Interviewer: The target is a phage antirepressor KilAC domain-containing protein from Veillonella, with this sequence: MAEYEPKVDYVDKILSSTNSMTVTQIAADYGLSAKALNKILHDAHIQRSVNGQWILYSDLMRKGYTKTKTHTYMTTDGRLECKASTRWTQKGRLMIHELLKKLGINAVCEEVA

The starting antibody Fv, numbered sequentially along each chain, is: VH: EVKLEESGGGLVQPGGSMKLSCAASGFTFSRYSMNWVRQSPEKGLEWVAEIKNKRNSYAIYYAESVKERFTILRDDSKSSVYLQMNSLRAEDTGIYYCSRKQTRIQGKPILGFEVWGAGTTVTVSS VL: DIQMTQSPTSLSASVGETVTITCRTSENAYGFLTWYQQKQGKSPQVLVYNTDELLDGVPSRFSGSGSGTQYSLKINSLQPEDFGTYYCQHVYHNIYTFGGGTKLEIK

Designer: Every structure here, and every rise, fall or lack of change in binding, is a computed estimate rather than a measurement.

Interviewer: VH P109, in CDR-H3, rests against target L32 and I105. What does P109→Y do?

Designer: Computed binding drops sharply from the starting design, our reference, and no reliable pose emerges. The loop may need proline's rigidity, or lack room for tyrosine.

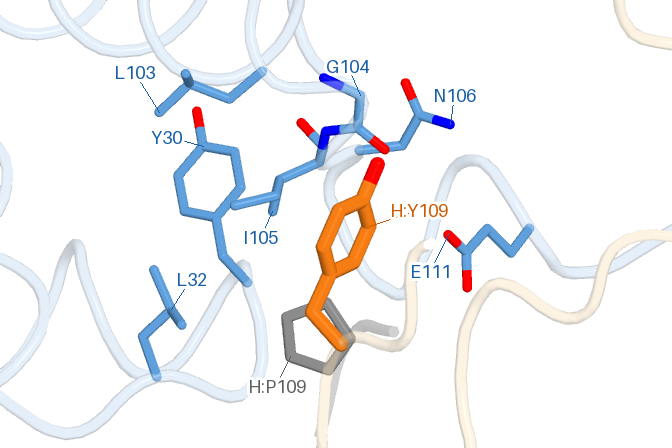
VH P109→Y overlaid on the reference pose, with the old side chain gray, the new one orange and target residues, including L32 and I105, blue. These views use one predicted model apiece and draw its polar contacts as dashes; some don't hold up in repeat predictions, and the text doesn't count them.

Interviewer: VH R104, also in CDR-H3, hydrogen-bonds to the backbone of target Y30 and N106, touches V108 and E111, and forms a salt bridge with E111. How does R104→L fare?

Designer: It sends computed binding far down, leaving the complex uncertain. Leucine's side chain offers neither hydrogen bonds nor charge, which probably matters here.

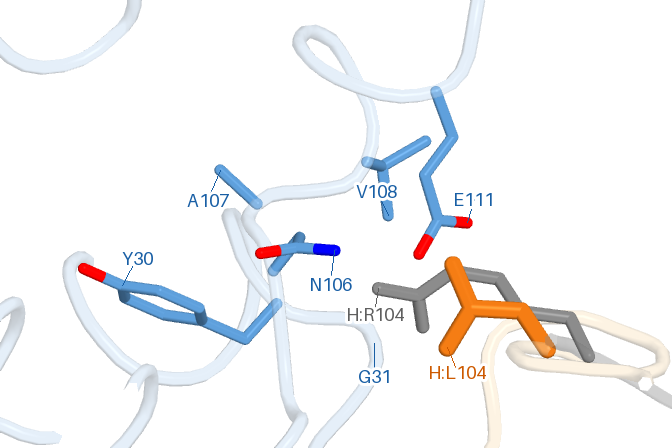
VH R104→L overlaid on the reference pose, near target Y30, N106 and E111.

Interviewer: In CDR-L3, VL H93 lies against target K102, and their backbones share a hydrogen bond. What about H93→Q?

Designer: Computed binding goes up, and this variant becomes the reference. Glutamine makes the same contacts, so they don't explain the gain.

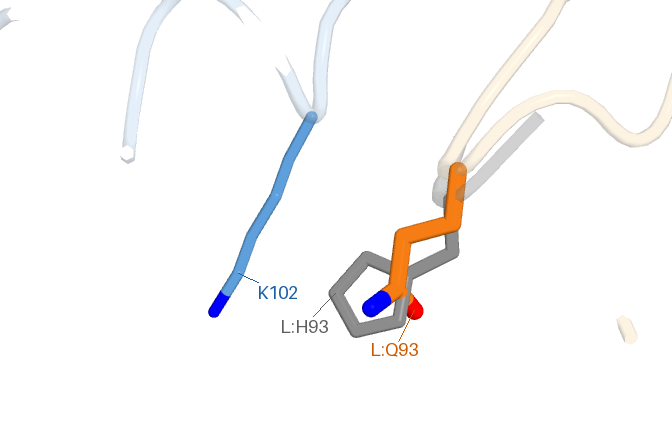
VL H93→Q beside target K102.

Interviewer: VH T103, in CDR-H3, only grazes target E111. What happens with T103→I?

Designer: There is a large fall in computed binding, with no dependable pose. So faint a contact hardly explains it, though the loop may need threonine's hydroxyl or smaller size.

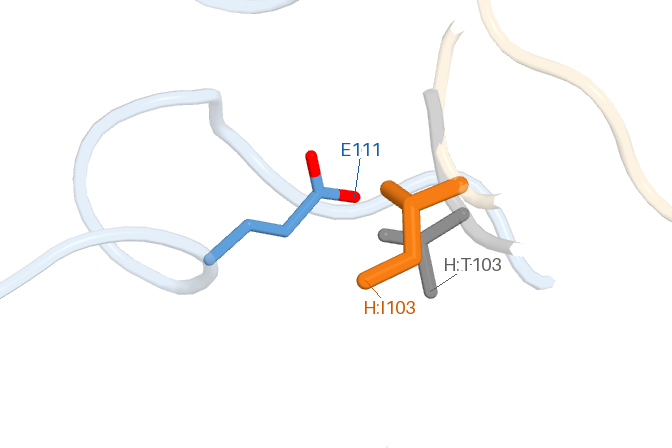
VH T103→I beside target E111.

Interviewer: VH R104 still bonds to target Y30, N106 and E111 and touches V108. What does R104→S give?

Designer: Computed binding goes down steeply, and the antibody's placement is unclear. Serine can hydrogen-bond, but is probably too short to span those partners.

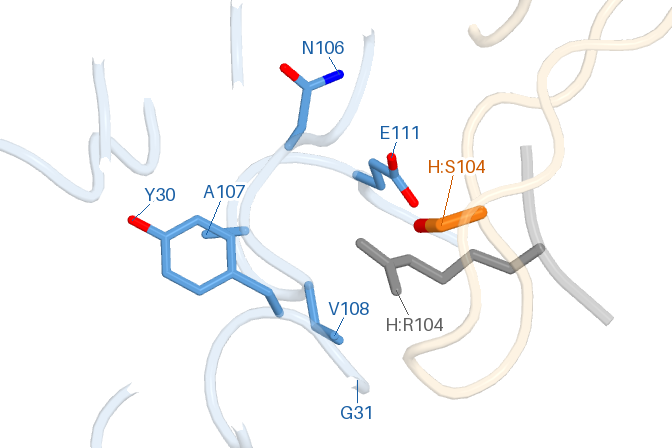
VH R104→S overlaid on the reference pose, near target Y30, N106 and E111.

Interviewer: VL Y92, in CDR-L3, sits against target K102 and L103. What follows from Y92→F?

Designer: Computed binding holds about level, so the reference keeps tyrosine. Phenylalanine touches the same residues, suggesting that the hydroxyl adds little.

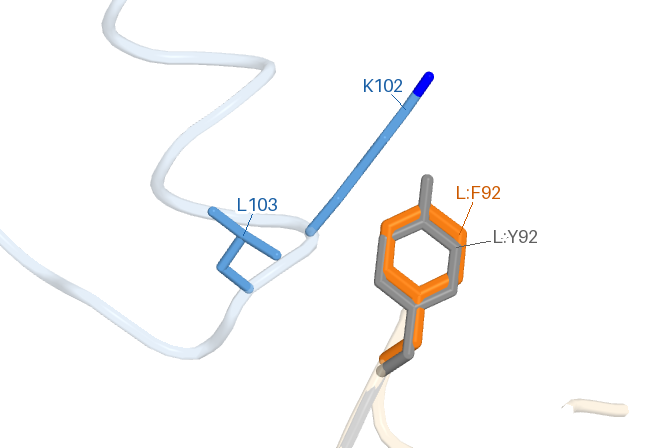
VL Y92→F with target K102 and L103.

Interviewer: And VL Y92→K, at that same contact with target K102 and L103?

Designer: This replacement lowers computed binding greatly and yields no trustworthy pose. Losing the ring and putting a positive charge near target K102 could both contribute.

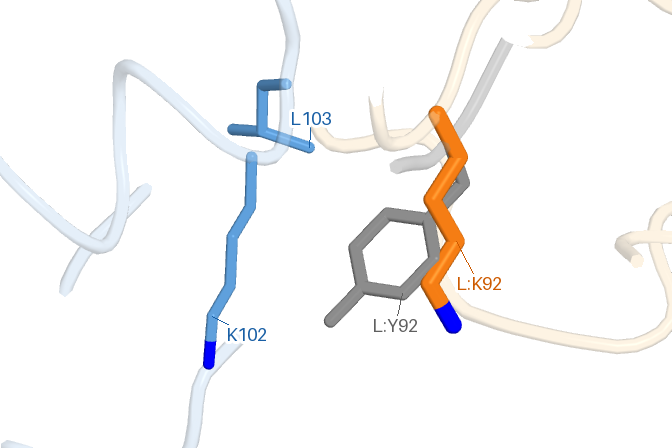
VL Y92→K with target K102 and L103.

Interviewer: Back at VH R104, with its bonds to the target backbone and E111, what does R104→V do?

Designer: Computed binding falls a long way. No pose is convincing, but short, nonpolar valine presumably leaves those polar partners unserved.

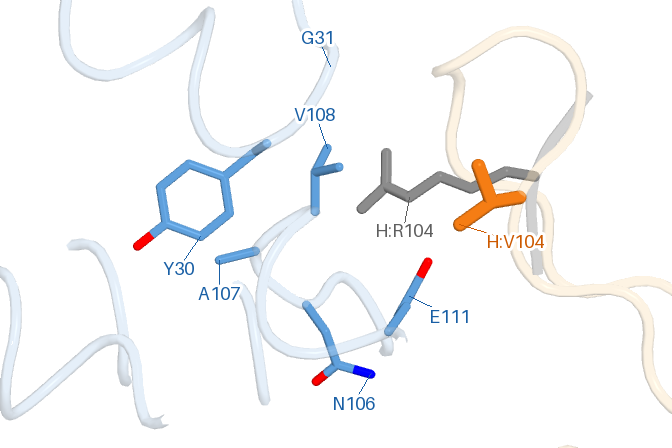
VH R104→V overlaid on the reference pose, near target Y30, N106 and E111.

Interviewer: How about VH R104→Y, putting a ring and a hydroxyl among those partners?

Designer: Again computed binding goes far down, with the arrangement in doubt. A rigid ring with one hydroxyl probably cannot reproduce arginine's spread of hydrogen bonds.

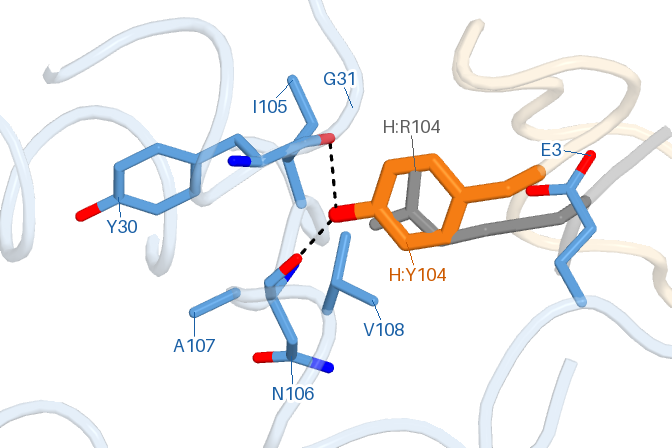
VH R104→Y near target Y30, N106 and V108.

Interviewer: And VH R104→W, where arginine reaches target Y30, N106, V108 and E111?

Designer: The loss in computed binding is large, and the pose unresolved. Bulk with a single donor appears to be no substitute.

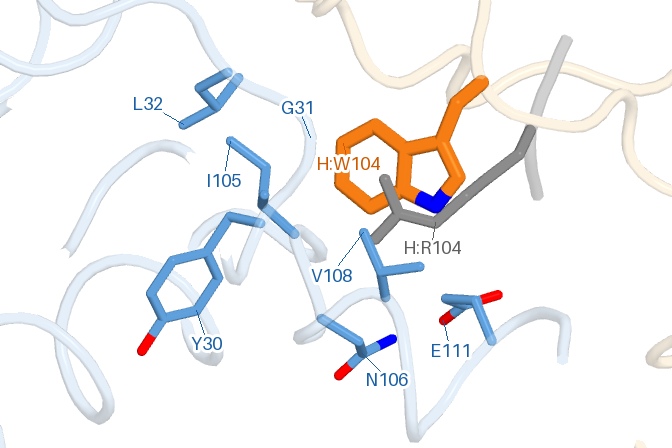
VH R104→W near target Y30, N106 and E111.

Interviewer: VH R104→G removes the side chain behind those contacts. What is the result?

Designer: Computed binding plunges, and the antibody cannot be placed reliably. Besides giving up arginine's bonds, glycine may loosen the loop.

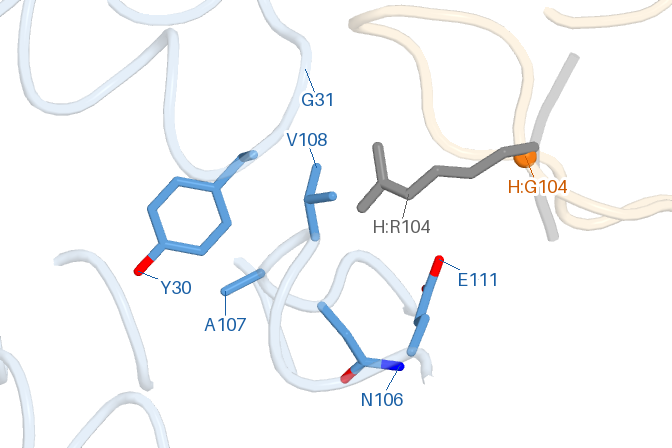
VH R104→G overlaid on the reference pose, near target Y30, N106 and E111.

Interviewer: In CDR-L1, VL F32 presses against target I40 and I105. What does F32→L do?

Designer: Computed binding rises, and the replacement joins VL Q93 in the reference. Leucine meets target L103 instead, and the pose shifts. VH N56 gains a hydrogen bond to the backbone of target E110, and VH R104 settles against target Y30 and G31. Meanwhile VH P109 leaves target L32 and I105, and VL Y30 leaves target I40. The smaller hydrophobic side chain may let the whole antibody seat more favorably.

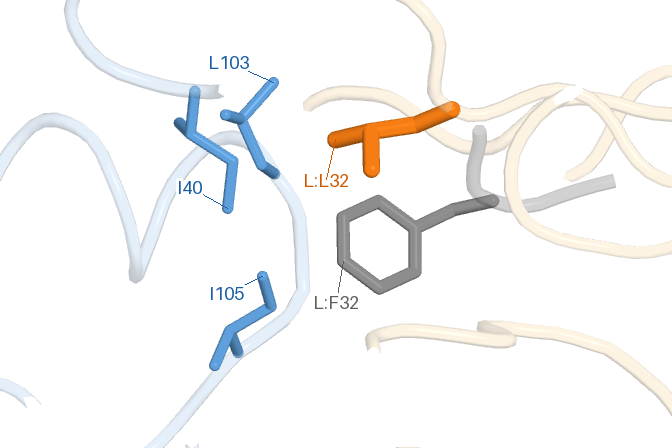
VL F32→L with target I40, L103 and I105.

Interviewer: VH T103 now touches target I105, hydrogen-bonds to E111 and shares a backbone hydrogen bond with A113. What about T103→S?

Designer: Computed binding goes down. Serine merely brushes target E111, and VH R104 loses a bond to the backbone of target V112. In exchange, VH N53 bonds to the backbone of target E111 and VH P109 regains target I105. Since isoleucine also fares poorly, threonine's combination of methyl and hydroxyl may suit this spot.

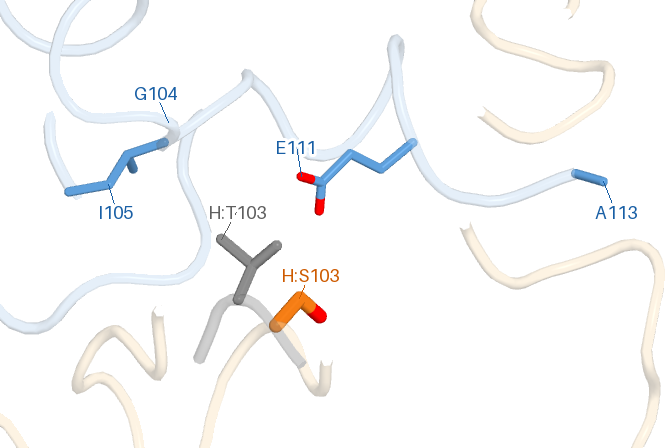
VH T103→S near target I105, E111 and A113.

Interviewer: VH R104 currently bonds to the backbone of target Y30, N106 and V112 and lies against Y30 and G31. How does R104→K fare?

Designer: Computed binding drops heavily. Lysine keeps the bonds to target Y30 and N106, and adds contact with L32 and a salt bridge to E111, but misses V112. VH N56 loses its bond to target E110, while VH R55 and P109 pick up target E111 and I105, respectively. Charge alone seems insufficient; arginine's branched guanidinium group probably matters because it can bond in several directions at once.

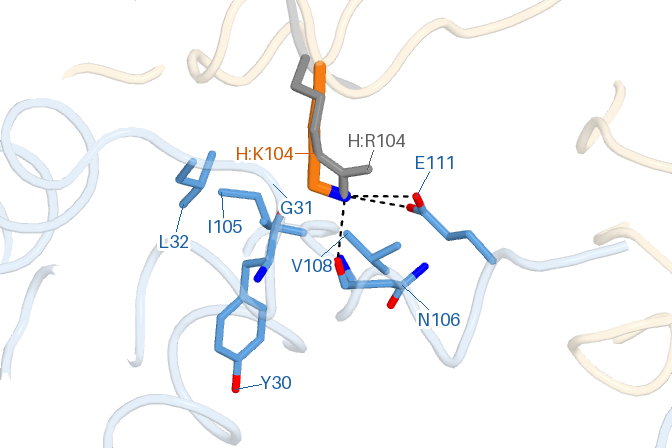
VH R104→K near target Y30, L32, N106 and E111.

Interviewer: VH N53, in CDR-H2, makes only glancing contact with target E110 and E111. What does N53→L bring?

Designer: It raises computed binding and is carried into the reference. Leucine packs against target E111, which gains a salt bridge with VH K52 and loses its hydrogen bond with VH T103. Leucine may support the glutamate's carbon stretch, steering its charged tip toward the lysine.

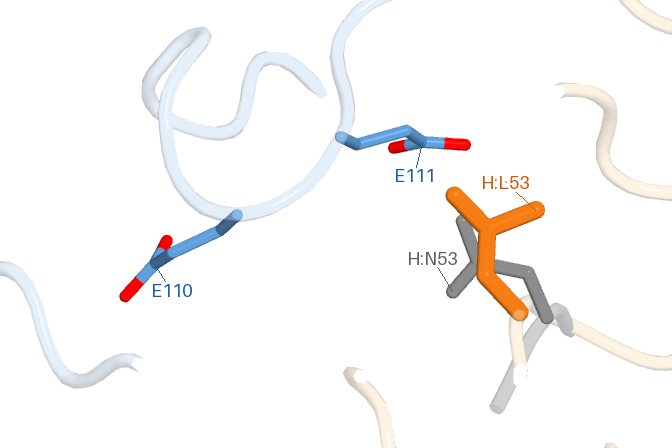
VH N53→L with target E110 and E111.

Interviewer: In CDR-H1, VH Y32 rests on target A113. What happens with Y32→L?

Designer: Computed binding declines. Leucine finds no lasting contact, VH R31 leaves target V112, and VH K52 and K101 lose their salt bridges to target E111. New contacts from VH R55, R104 and P109 apparently don't compensate. The ring may help hold the target's C-terminal tail in place.

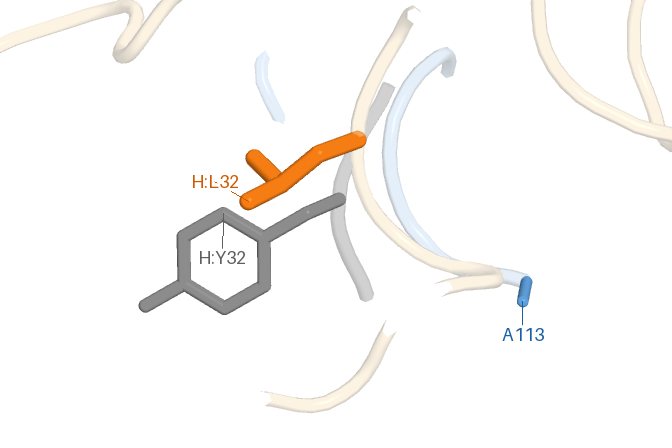
VH Y32→L beside target A113.

Interviewer: VH N56, in CDR-H2, hydrogen-bonds to the backbone of target E110. What does N56→M do?

Designer: Computed binding is essentially unchanged, so asparagine stays. Methionine lies against target N106, E110 and E111, and VH S33 gains a hydrogen bond to target E111. These gains may roughly offset the lost bond.

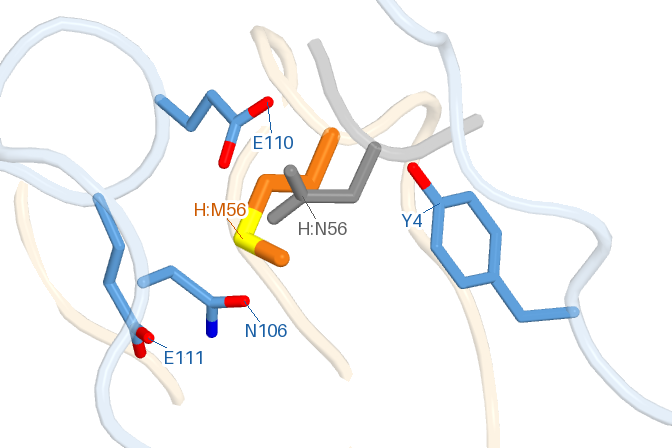
VH N56→M near target N106, E110 and E111.

Interviewer: Which design comes out best overall?

Designer: The one combining VL H93→Q, VL F32→L and VH N53→L, with a confidently predicted interface and computed binding far above the start: VH: EVKLEESGGGLVQPGGSMKLSCAASGFTFSRYSMNWVRQSPEKGLEWVAEIKLKRNSYAIYYAESVKERFTILRDDSKSSVYLQMNSLRAEDTGIYYCSRKQTRIQGKPILGFEVWGAGTTVTVSS VL: DIQMTQSPTSLSASVGETVTITCRTSENAYGLLTWYQQKQGKSPQVLVYNTDELLDGVPSRFSGSGSGTQYSLKINSLQPEDFGTYYCQHVYQNIYTFGGGTKLEIK

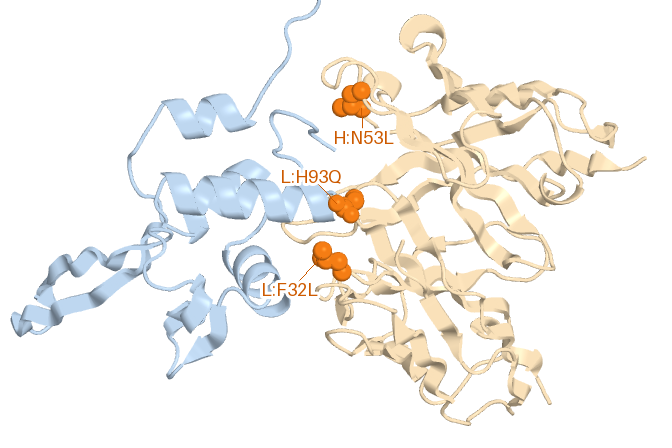
The final complex, with the target pale blue, the antibody pale orange and side chains that differ from the start as orange spheres.

Interviewer: What does this target want from a binder?

Designer: The predictions favor arginine at VH 104, bonding to the backbone of target Y30, N106, E111 and V112. Along the target's tail, they favor leucine at VH 53 against E111, with VH K52 and K101 supplying salt bridges, and threonine at VH 103 and tyrosine at VH 32 holding A113. VH 56 accepts asparagine or methionine.

Around target K102 and L103, they prefer leucine to phenylalanine at VL 32, glutamine to histidine at VL 93, and an aromatic ring at VL 92. They disfavor every tested replacement of VH R104, even lysine, along with tyrosine at VH 109, isoleucine or serine at VH 103, leucine at VH 32 and lysine at VL 92.